Student: The target is a nucleotidyltransferase from Phycisphaerae: MVKQELTTRLRTAIEHSPYRPSIKSVAVFGSHLHGTAGPDSDIDVLIDFTPEATIGLLEFIEIQEQLTAALGRKVDLLTPQSLSKYFRNQVLHEAQPVYEA

The starting binder is a nanobody: QVQLQESGGGLVQAGGSLRLSCAASGRTSSLKLMGWFRQAPGKEREFVAAITVRQGYAKYVDSVKGRFTISRDNSKNTVYLEMNSLKPEDTAVYYCGALERNDIYSLLGGNLDYWGQGTQVTVSS

Which site is involved?

Tutor: It centres on the target's helical Leu57, Leu58, Phe60 and Ile61, with nearby loop residues Ile55, Gly56 and Thr79 and strand residues Asp48, Phe49, Asp76 and Leu77. Numbering is sequential along each chain, not an antibody scheme. All structures and outcomes here are computed, not measured.

Student: What happens with the binder's Thr52 to Tyr in CDR2 and Gly109 to Val in CDR3?

Tutor: The start has no reliable pose, so their contacts are unknown. Predicted affinity is lower. This design also lacks a reliable pose, leaving the cause unclear.

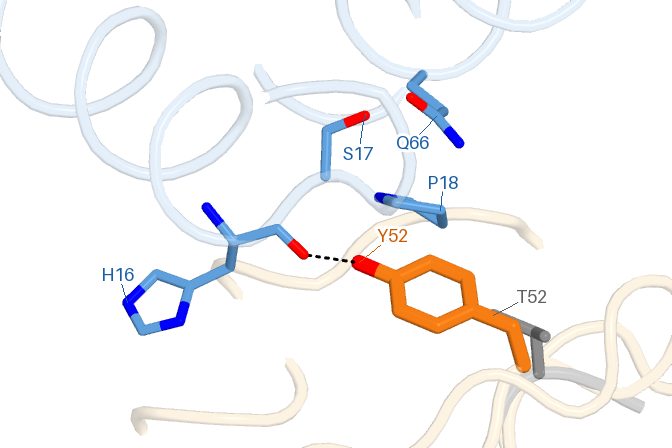
Thr52 to Tyr, with the old side chain gray, the new one orange, and target His16, Ser17, Pro18 and Gln66 blue. Here and below, any dashes link polar atoms that lie close in one sampled model; a bond that most other predictions lack is treated as absent in the text.

Student: And Tyr57 to Ser, in CDR2 of the start?

Tutor: Again the old contacts are unknown. Predicted affinity is higher, making this the working design. Ser57 grazes target Leu57, Leu58 and Ile61; a smaller residue may ease docking in this particular sequence.

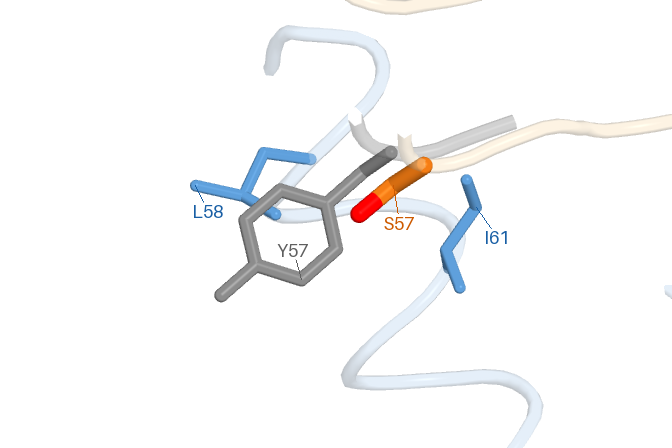
Tyr57 to Ser, with target Leu58 and Ile61.

Student: What about Leu33 to Asn in CDR1 and Asp103 to Arg in CDR3?

Tutor: Leu33 rests on target Leu57, and Asp103 brushes Ile55 and Gly56. Predicted affinity is much lower. No dependable pose remains, and either edit could be responsible.

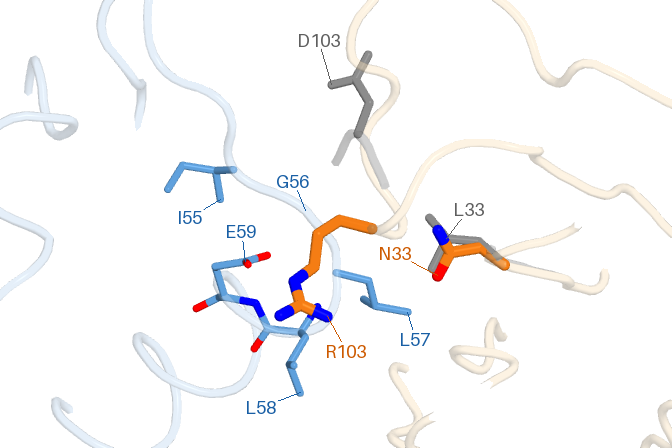
Leu33 to Asn and Asp103 to Arg, with target Ile55 through Glu59.

Student: Thr52 to Leu, with Leu107 to Val in CDR3?

Tutor: Both old residues contact target Leu57, and Thr52 also meets Leu58. The design has far lower predicted affinity and no settled pose. Reshaping these side chains may spoil the fit around the helix.

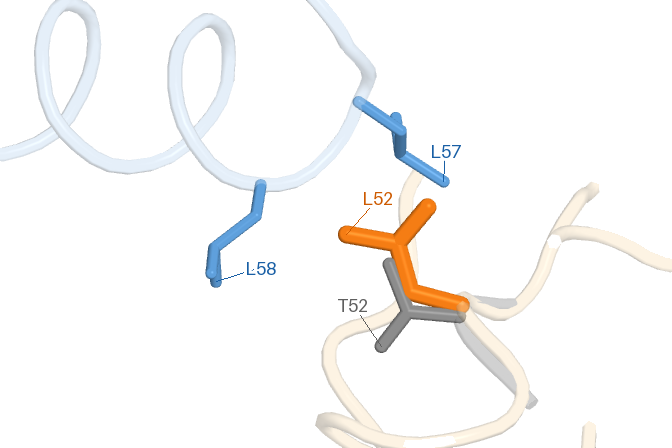
Thr52 to Leu, with target Leu57 and Leu58.

Student: How do Asn102 to Leu and Ile104 to Val fare in CDR3?

Tutor: Asn102 lies against target Gly56 and hydrogen-bonds to Glu59 and the Leu57 backbone. Ile104 pairs backbones with target Ile55 and nestles against it, Gly56, Leu57 and Phe60. Predicted affinity is much lower, and placement becomes uncertain. Leucine's lack of side-chain hydrogen bonds or valine's shorter reach could matter.

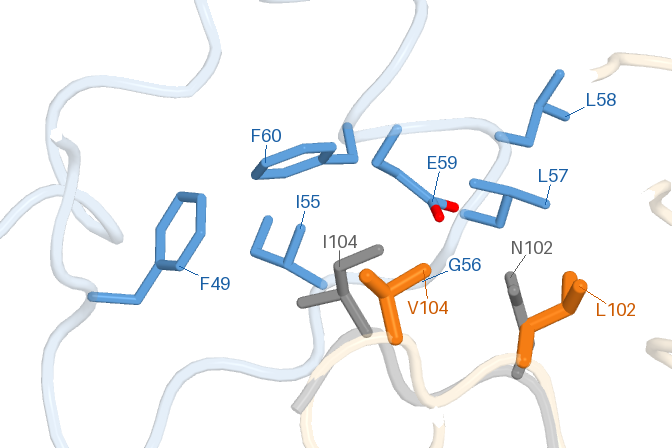
Asn102 to Leu and Ile104 to Val, with target Phe49 and Ile55 through Phe60.

Student: Asp103 to Tyr and Tyr105 to Leu?

Tutor: Asp103 makes only glancing contact. Tyr105 hydrogen-bonds to target Asp48 and the Phe49 backbone, and leans on Phe49, Thr79 and Gln81. The pair gives far lower predicted affinity, with no reliable pose. Added bulk at 103 may contribute alongside the change at 105.

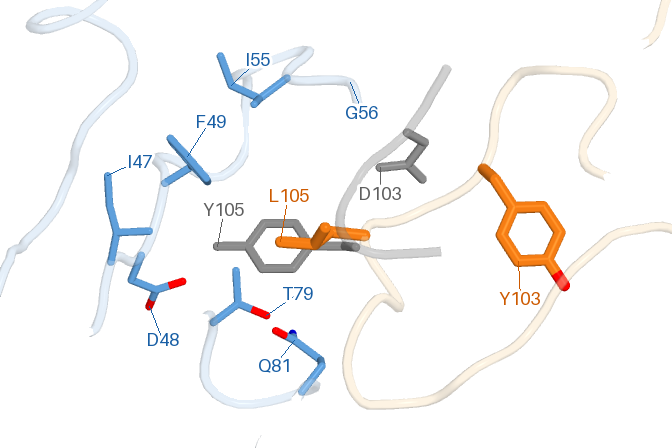
Asp103 to Tyr and Tyr105 to Leu, with target Asp48, Phe49, Ile55 and Gln81.

Student: What of Tyr105 to Val with Leu107 to Met?

Tutor: Tyr105 has those same contacts, and Leu107 touches target Leu57. Predicted affinity is essentially unchanged, so the working design stays. Val105 meets target Phe49 and Gln81 without the hydrogen bonds, while Met107 has no lasting contact. Binder Lys59 loses target Ile61, but Asp103 gains target Thr54, perhaps partly compensating.

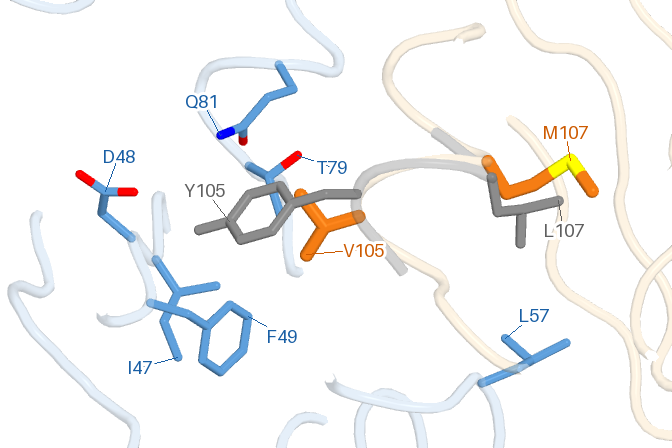
Tyr105 to Val and Leu107 to Met, with target Asp48, Phe49, Leu57 and Gln81.

Student: Asn102 to Tyr and Asp103 to Leu?

Tutor: Asn102 hydrogen-bonds to target Leu57 and Glu59, while Asp103 skims Ile55 and Gly56. Predicted affinity is much lower, without a credible pose. Larger, greasier residues may fit this loop poorly.

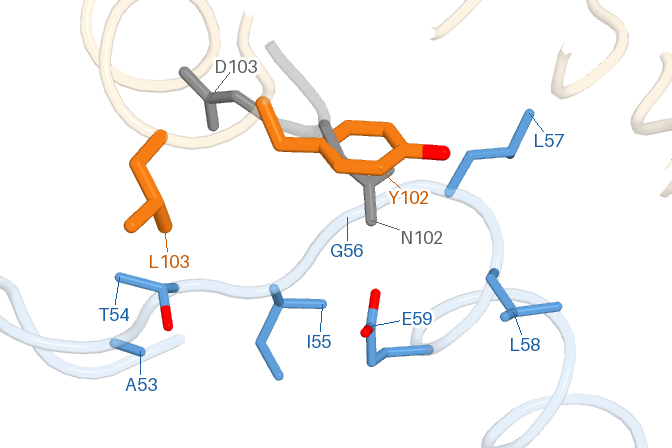
Asn102 to Tyr and Asp103 to Leu, with target Ala53 through Glu59.

Student: And Asn102 to Lys with Ile104 to Val?

Tutor: Both old residues engage the target around Gly56 and Leu57. Far lower predicted affinity follows, with no clear pose. Lysine might have paired with target Glu59, but nothing shows that; the recurring valine is also a suspect.

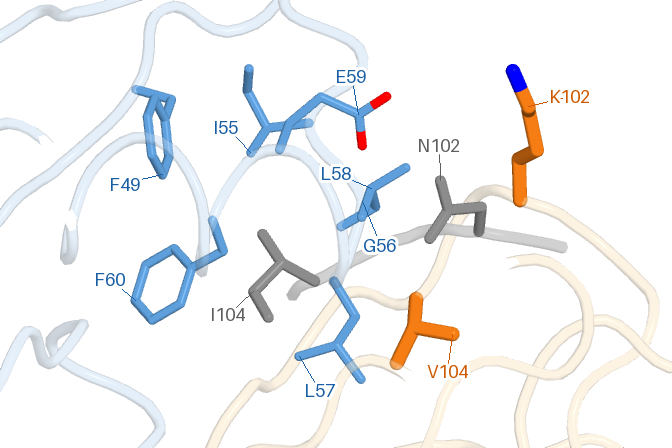
Asn102 to Lys and Ile104 to Val, with target Phe49 and Ile55 through Phe60.

Student: What about Leu33 to Asp and Met34 to Val in CDR1?

Tutor: Leu33 touches target Leu57; Met34 has no consistent target contact. Predicted affinity is much higher, and both edits join the working design. Asp33 still touches Leu57, and Val34 stays off the target. Ile104 gains target Phe49, while Asn102 loses its bond to the Leu57 backbone. The binder's loops may settle differently, but neither edit can be credited alone.

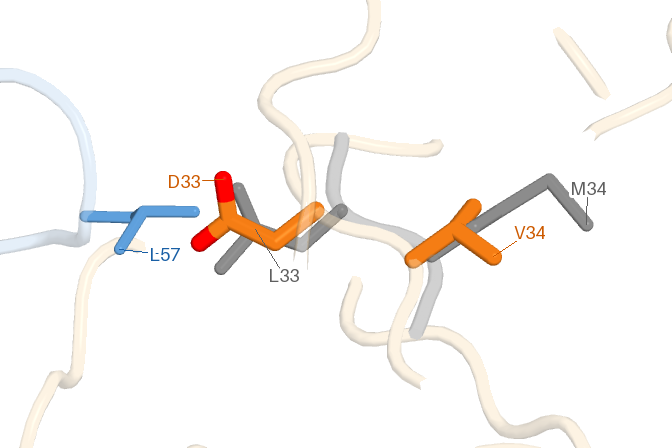
Leu33 to Asp and Met34 to Val, with target Leu57.

Student: From there, Ile104 to Arg and Tyr105 to Asn?

Tutor: Ile104 spans target Phe49, Ile55, Gly56, Leu57 and Phe60, and Tyr105 bonds to Asp48 and Phe49. Predicted affinity is lower. The binder docks differently, with Arg104 just reaching target Pro51 and Asn105 grazing Gln81. These polar residues probably suit the hydrophobic patch poorly.

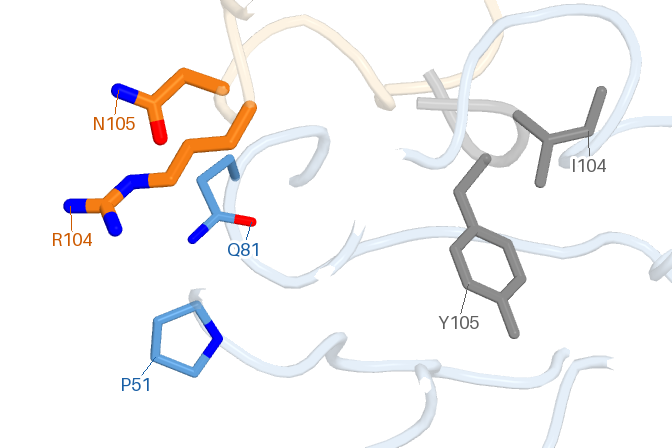
Ile104 to Arg and Tyr105 to Asn, with target Pro51 and Gln81.

Student: Leu108 to Glu alone, in CDR3?

Tutor: Leu108 sits against target Phe60 and Ser82. This edit leaves predicted affinity far lower and the pose unresolved. Burying a charge beside phenylalanine is probably costly.

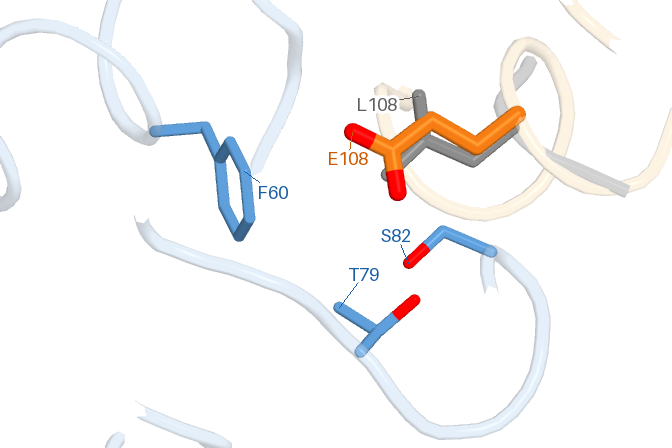
Leu108 to Glu, with target Phe60, Thr79 and Ser82.

Student: Asp33 to Met and Asn102 to Glu?

Tutor: Asp33 contacts target Leu57, and Asn102 contacts Gly56. The design is lower in predicted affinity. Met33 keeps Leu57, which binder Lys59 now also touches, but Glu102 lies near target Glu59, suggesting charge repulsion.

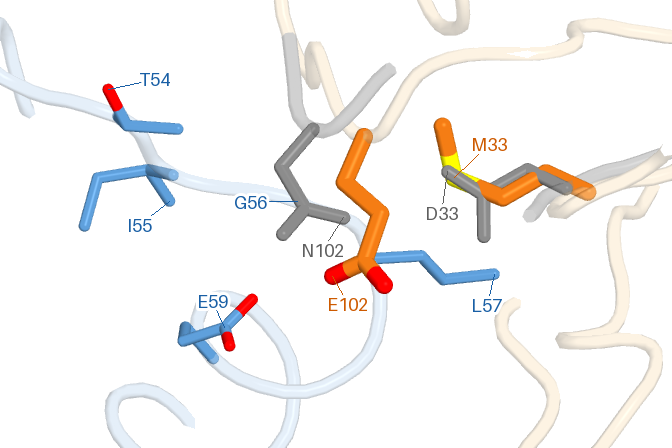
Asp33 to Met and Asn102 to Glu, with target Gly56, Leu57 and Glu59.

Student: How about Ser57 to Tyr and Lys59 to Tyr in CDR2?

Tutor: Ser57 rests on target Ile61. Lys59 contacts target Phe60 and Ile61, hydrogen-bonds to Gln64 and the Leu77 backbone, and forms a salt bridge with Asp76. Predicted affinity is higher, so the working design takes both. Tyr57 meets target Leu58. Tyr59 covers Leu57, Phe60 and Ile61, retaining only the Leu77 bond. Broader hydrophobic contact may outweigh the lost polar links, and Tyr57's return suggests its value depends on the surrounding sequence.

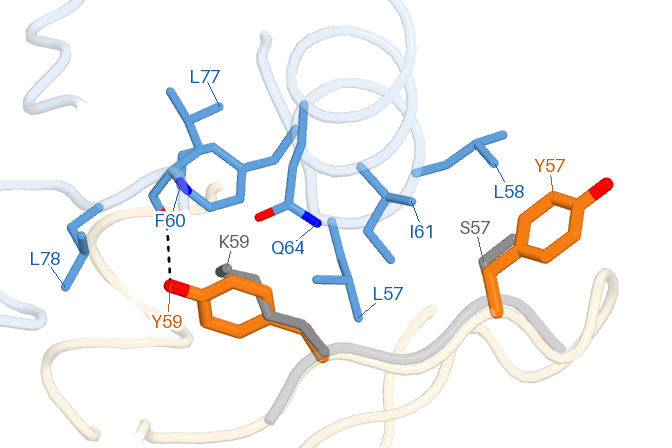
Ser57 to Tyr and Lys59 to Tyr, with target Leu57, Leu58, Phe60, Ile61 and Leu77.

Student: Ile104 to Gln with Leu108 to Ile?

Tutor: Ile104 occupies its hydrophobic patch, and Leu108 meets target Phe60, Thr79 and Ser82. Predicted affinity is much lower, with no trustworthy pose. Polarity at 104 or altered branching at 108 could disturb the fit around Phe60.

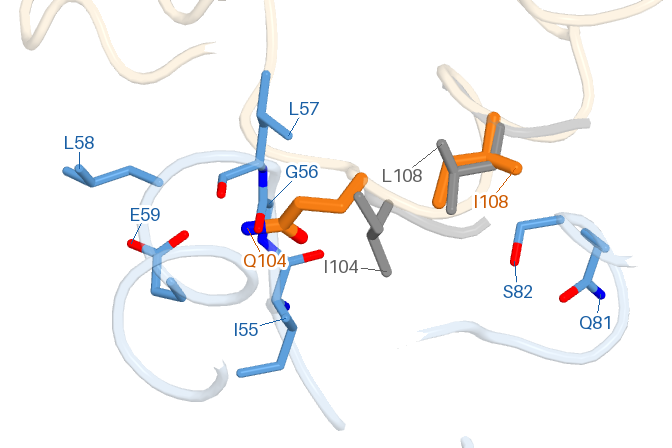
Ile104 to Gln and Leu108 to Ile, with target Ile55 through Glu59, Gln81 and Ser82.

Student: Asn102 to Leu with Ile104 to Tyr?

Tutor: Both old residues touch target Gly56, and Ile104 reaches Phe49 and Phe60 too. Predicted affinity comes out far lower, and docking is uncertain. Tyrosine may be too bulky, though Leu102 could share the blame.

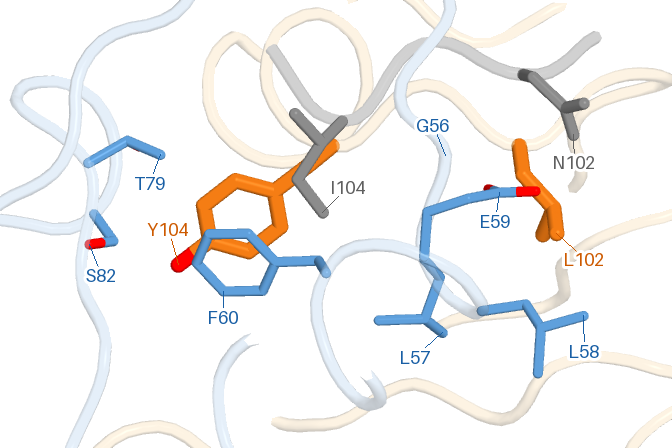
Asn102 to Leu and Ile104 to Tyr, with target Gly56 through Phe60.

Student: What do Tyr59 to Asn and Tyr105 to Lys do?

Tutor: Tyr59 covers the target helix and bonds to Leu77; Tyr105 bonds to target Asp48 and Phe49. Predicted affinity is much lower. In a changed pose, Asn59 touches target Leu57 and Leu58, while Lys105 finds no steady partner. Losing both rings probably removes too much contact surface.

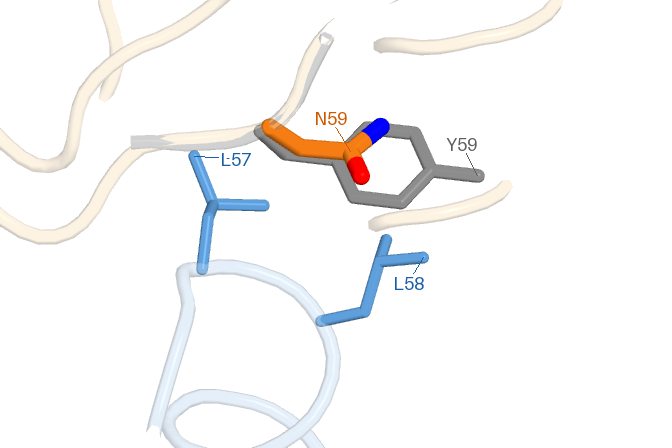
Tyr59 to Asn, with target Leu57 and Leu58.

Student: And Ala50 to Val in CDR2, with Leu108 to Arg?

Tutor: Ala50 brushes target Leu57, while Leu108 lies against Phe60, Thr79 and Ser82. The result is far lower predicted affinity and no defined pose. Charge at 108 again seems unsuitable, although Val50 may contribute.

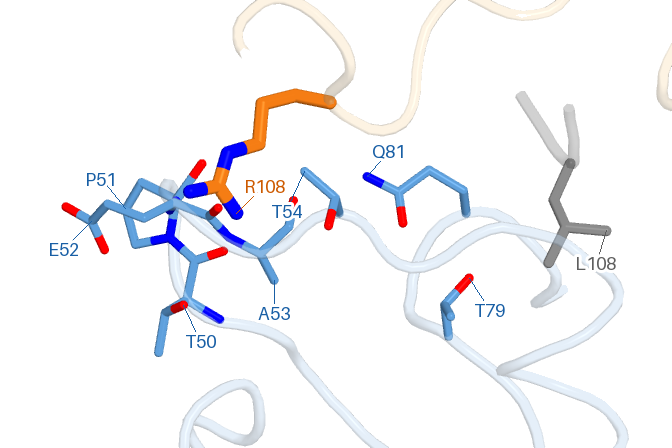
Leu108 to Arg, with target Thr50 through Thr54, Thr79 and Gln81.

Student: Which design is best overall?

Tutor: The working design, with Leu33 to Asp, Met34 to Val and Lys59 to Tyr, and with Tyr57 restored. Its interface is confidently modelled, and its predicted affinity is much higher than the start's: QVQLQESGGGLVQAGGSLRLSCAASGRTSSLKDVGWFRQAPGKEREFVAAITVRQGYAYYVDSVKGRFTISRDNSKNTVYLEMNSLKPEDTAVYYCGALERNDIYSLLGGNLDYWGQGTQVTVSS

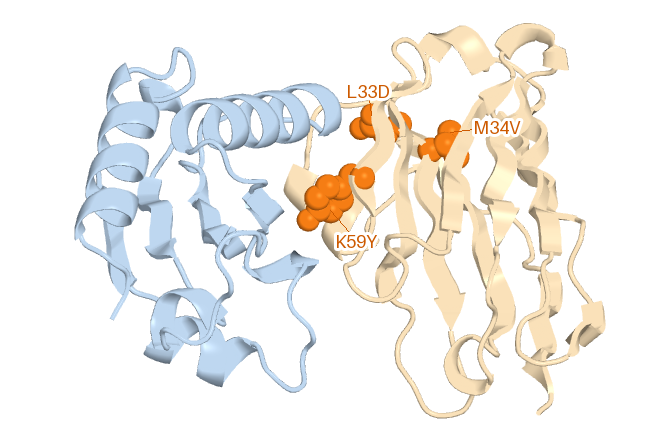
The final complex, with the target pale blue, the binder pale orange and side chains differing from the start as orange spheres.

Student: So what does this target want from a binder?

Tutor: The predictions favor covering the target's Leu57, Leu58, Phe60 and Ile61 with binder Thr52, aromatic Tyr57 and Tyr59, and aliphatic Ile104, Leu107 and Leu108. Hydrogen bonds to the target backbone accompany that cover: Tyr59 to Leu77, Ile104 to Ile55 and Tyr105 to Phe49, although Val105 is tolerated alongside Met107.

In the binder, they also favor Asp33 together with Val34, and a small, neutral, polar residue at 102. They argue against charge at 108, an acid near target Glu59, and replacing Ile104, though the last two warnings rest only on paired edits.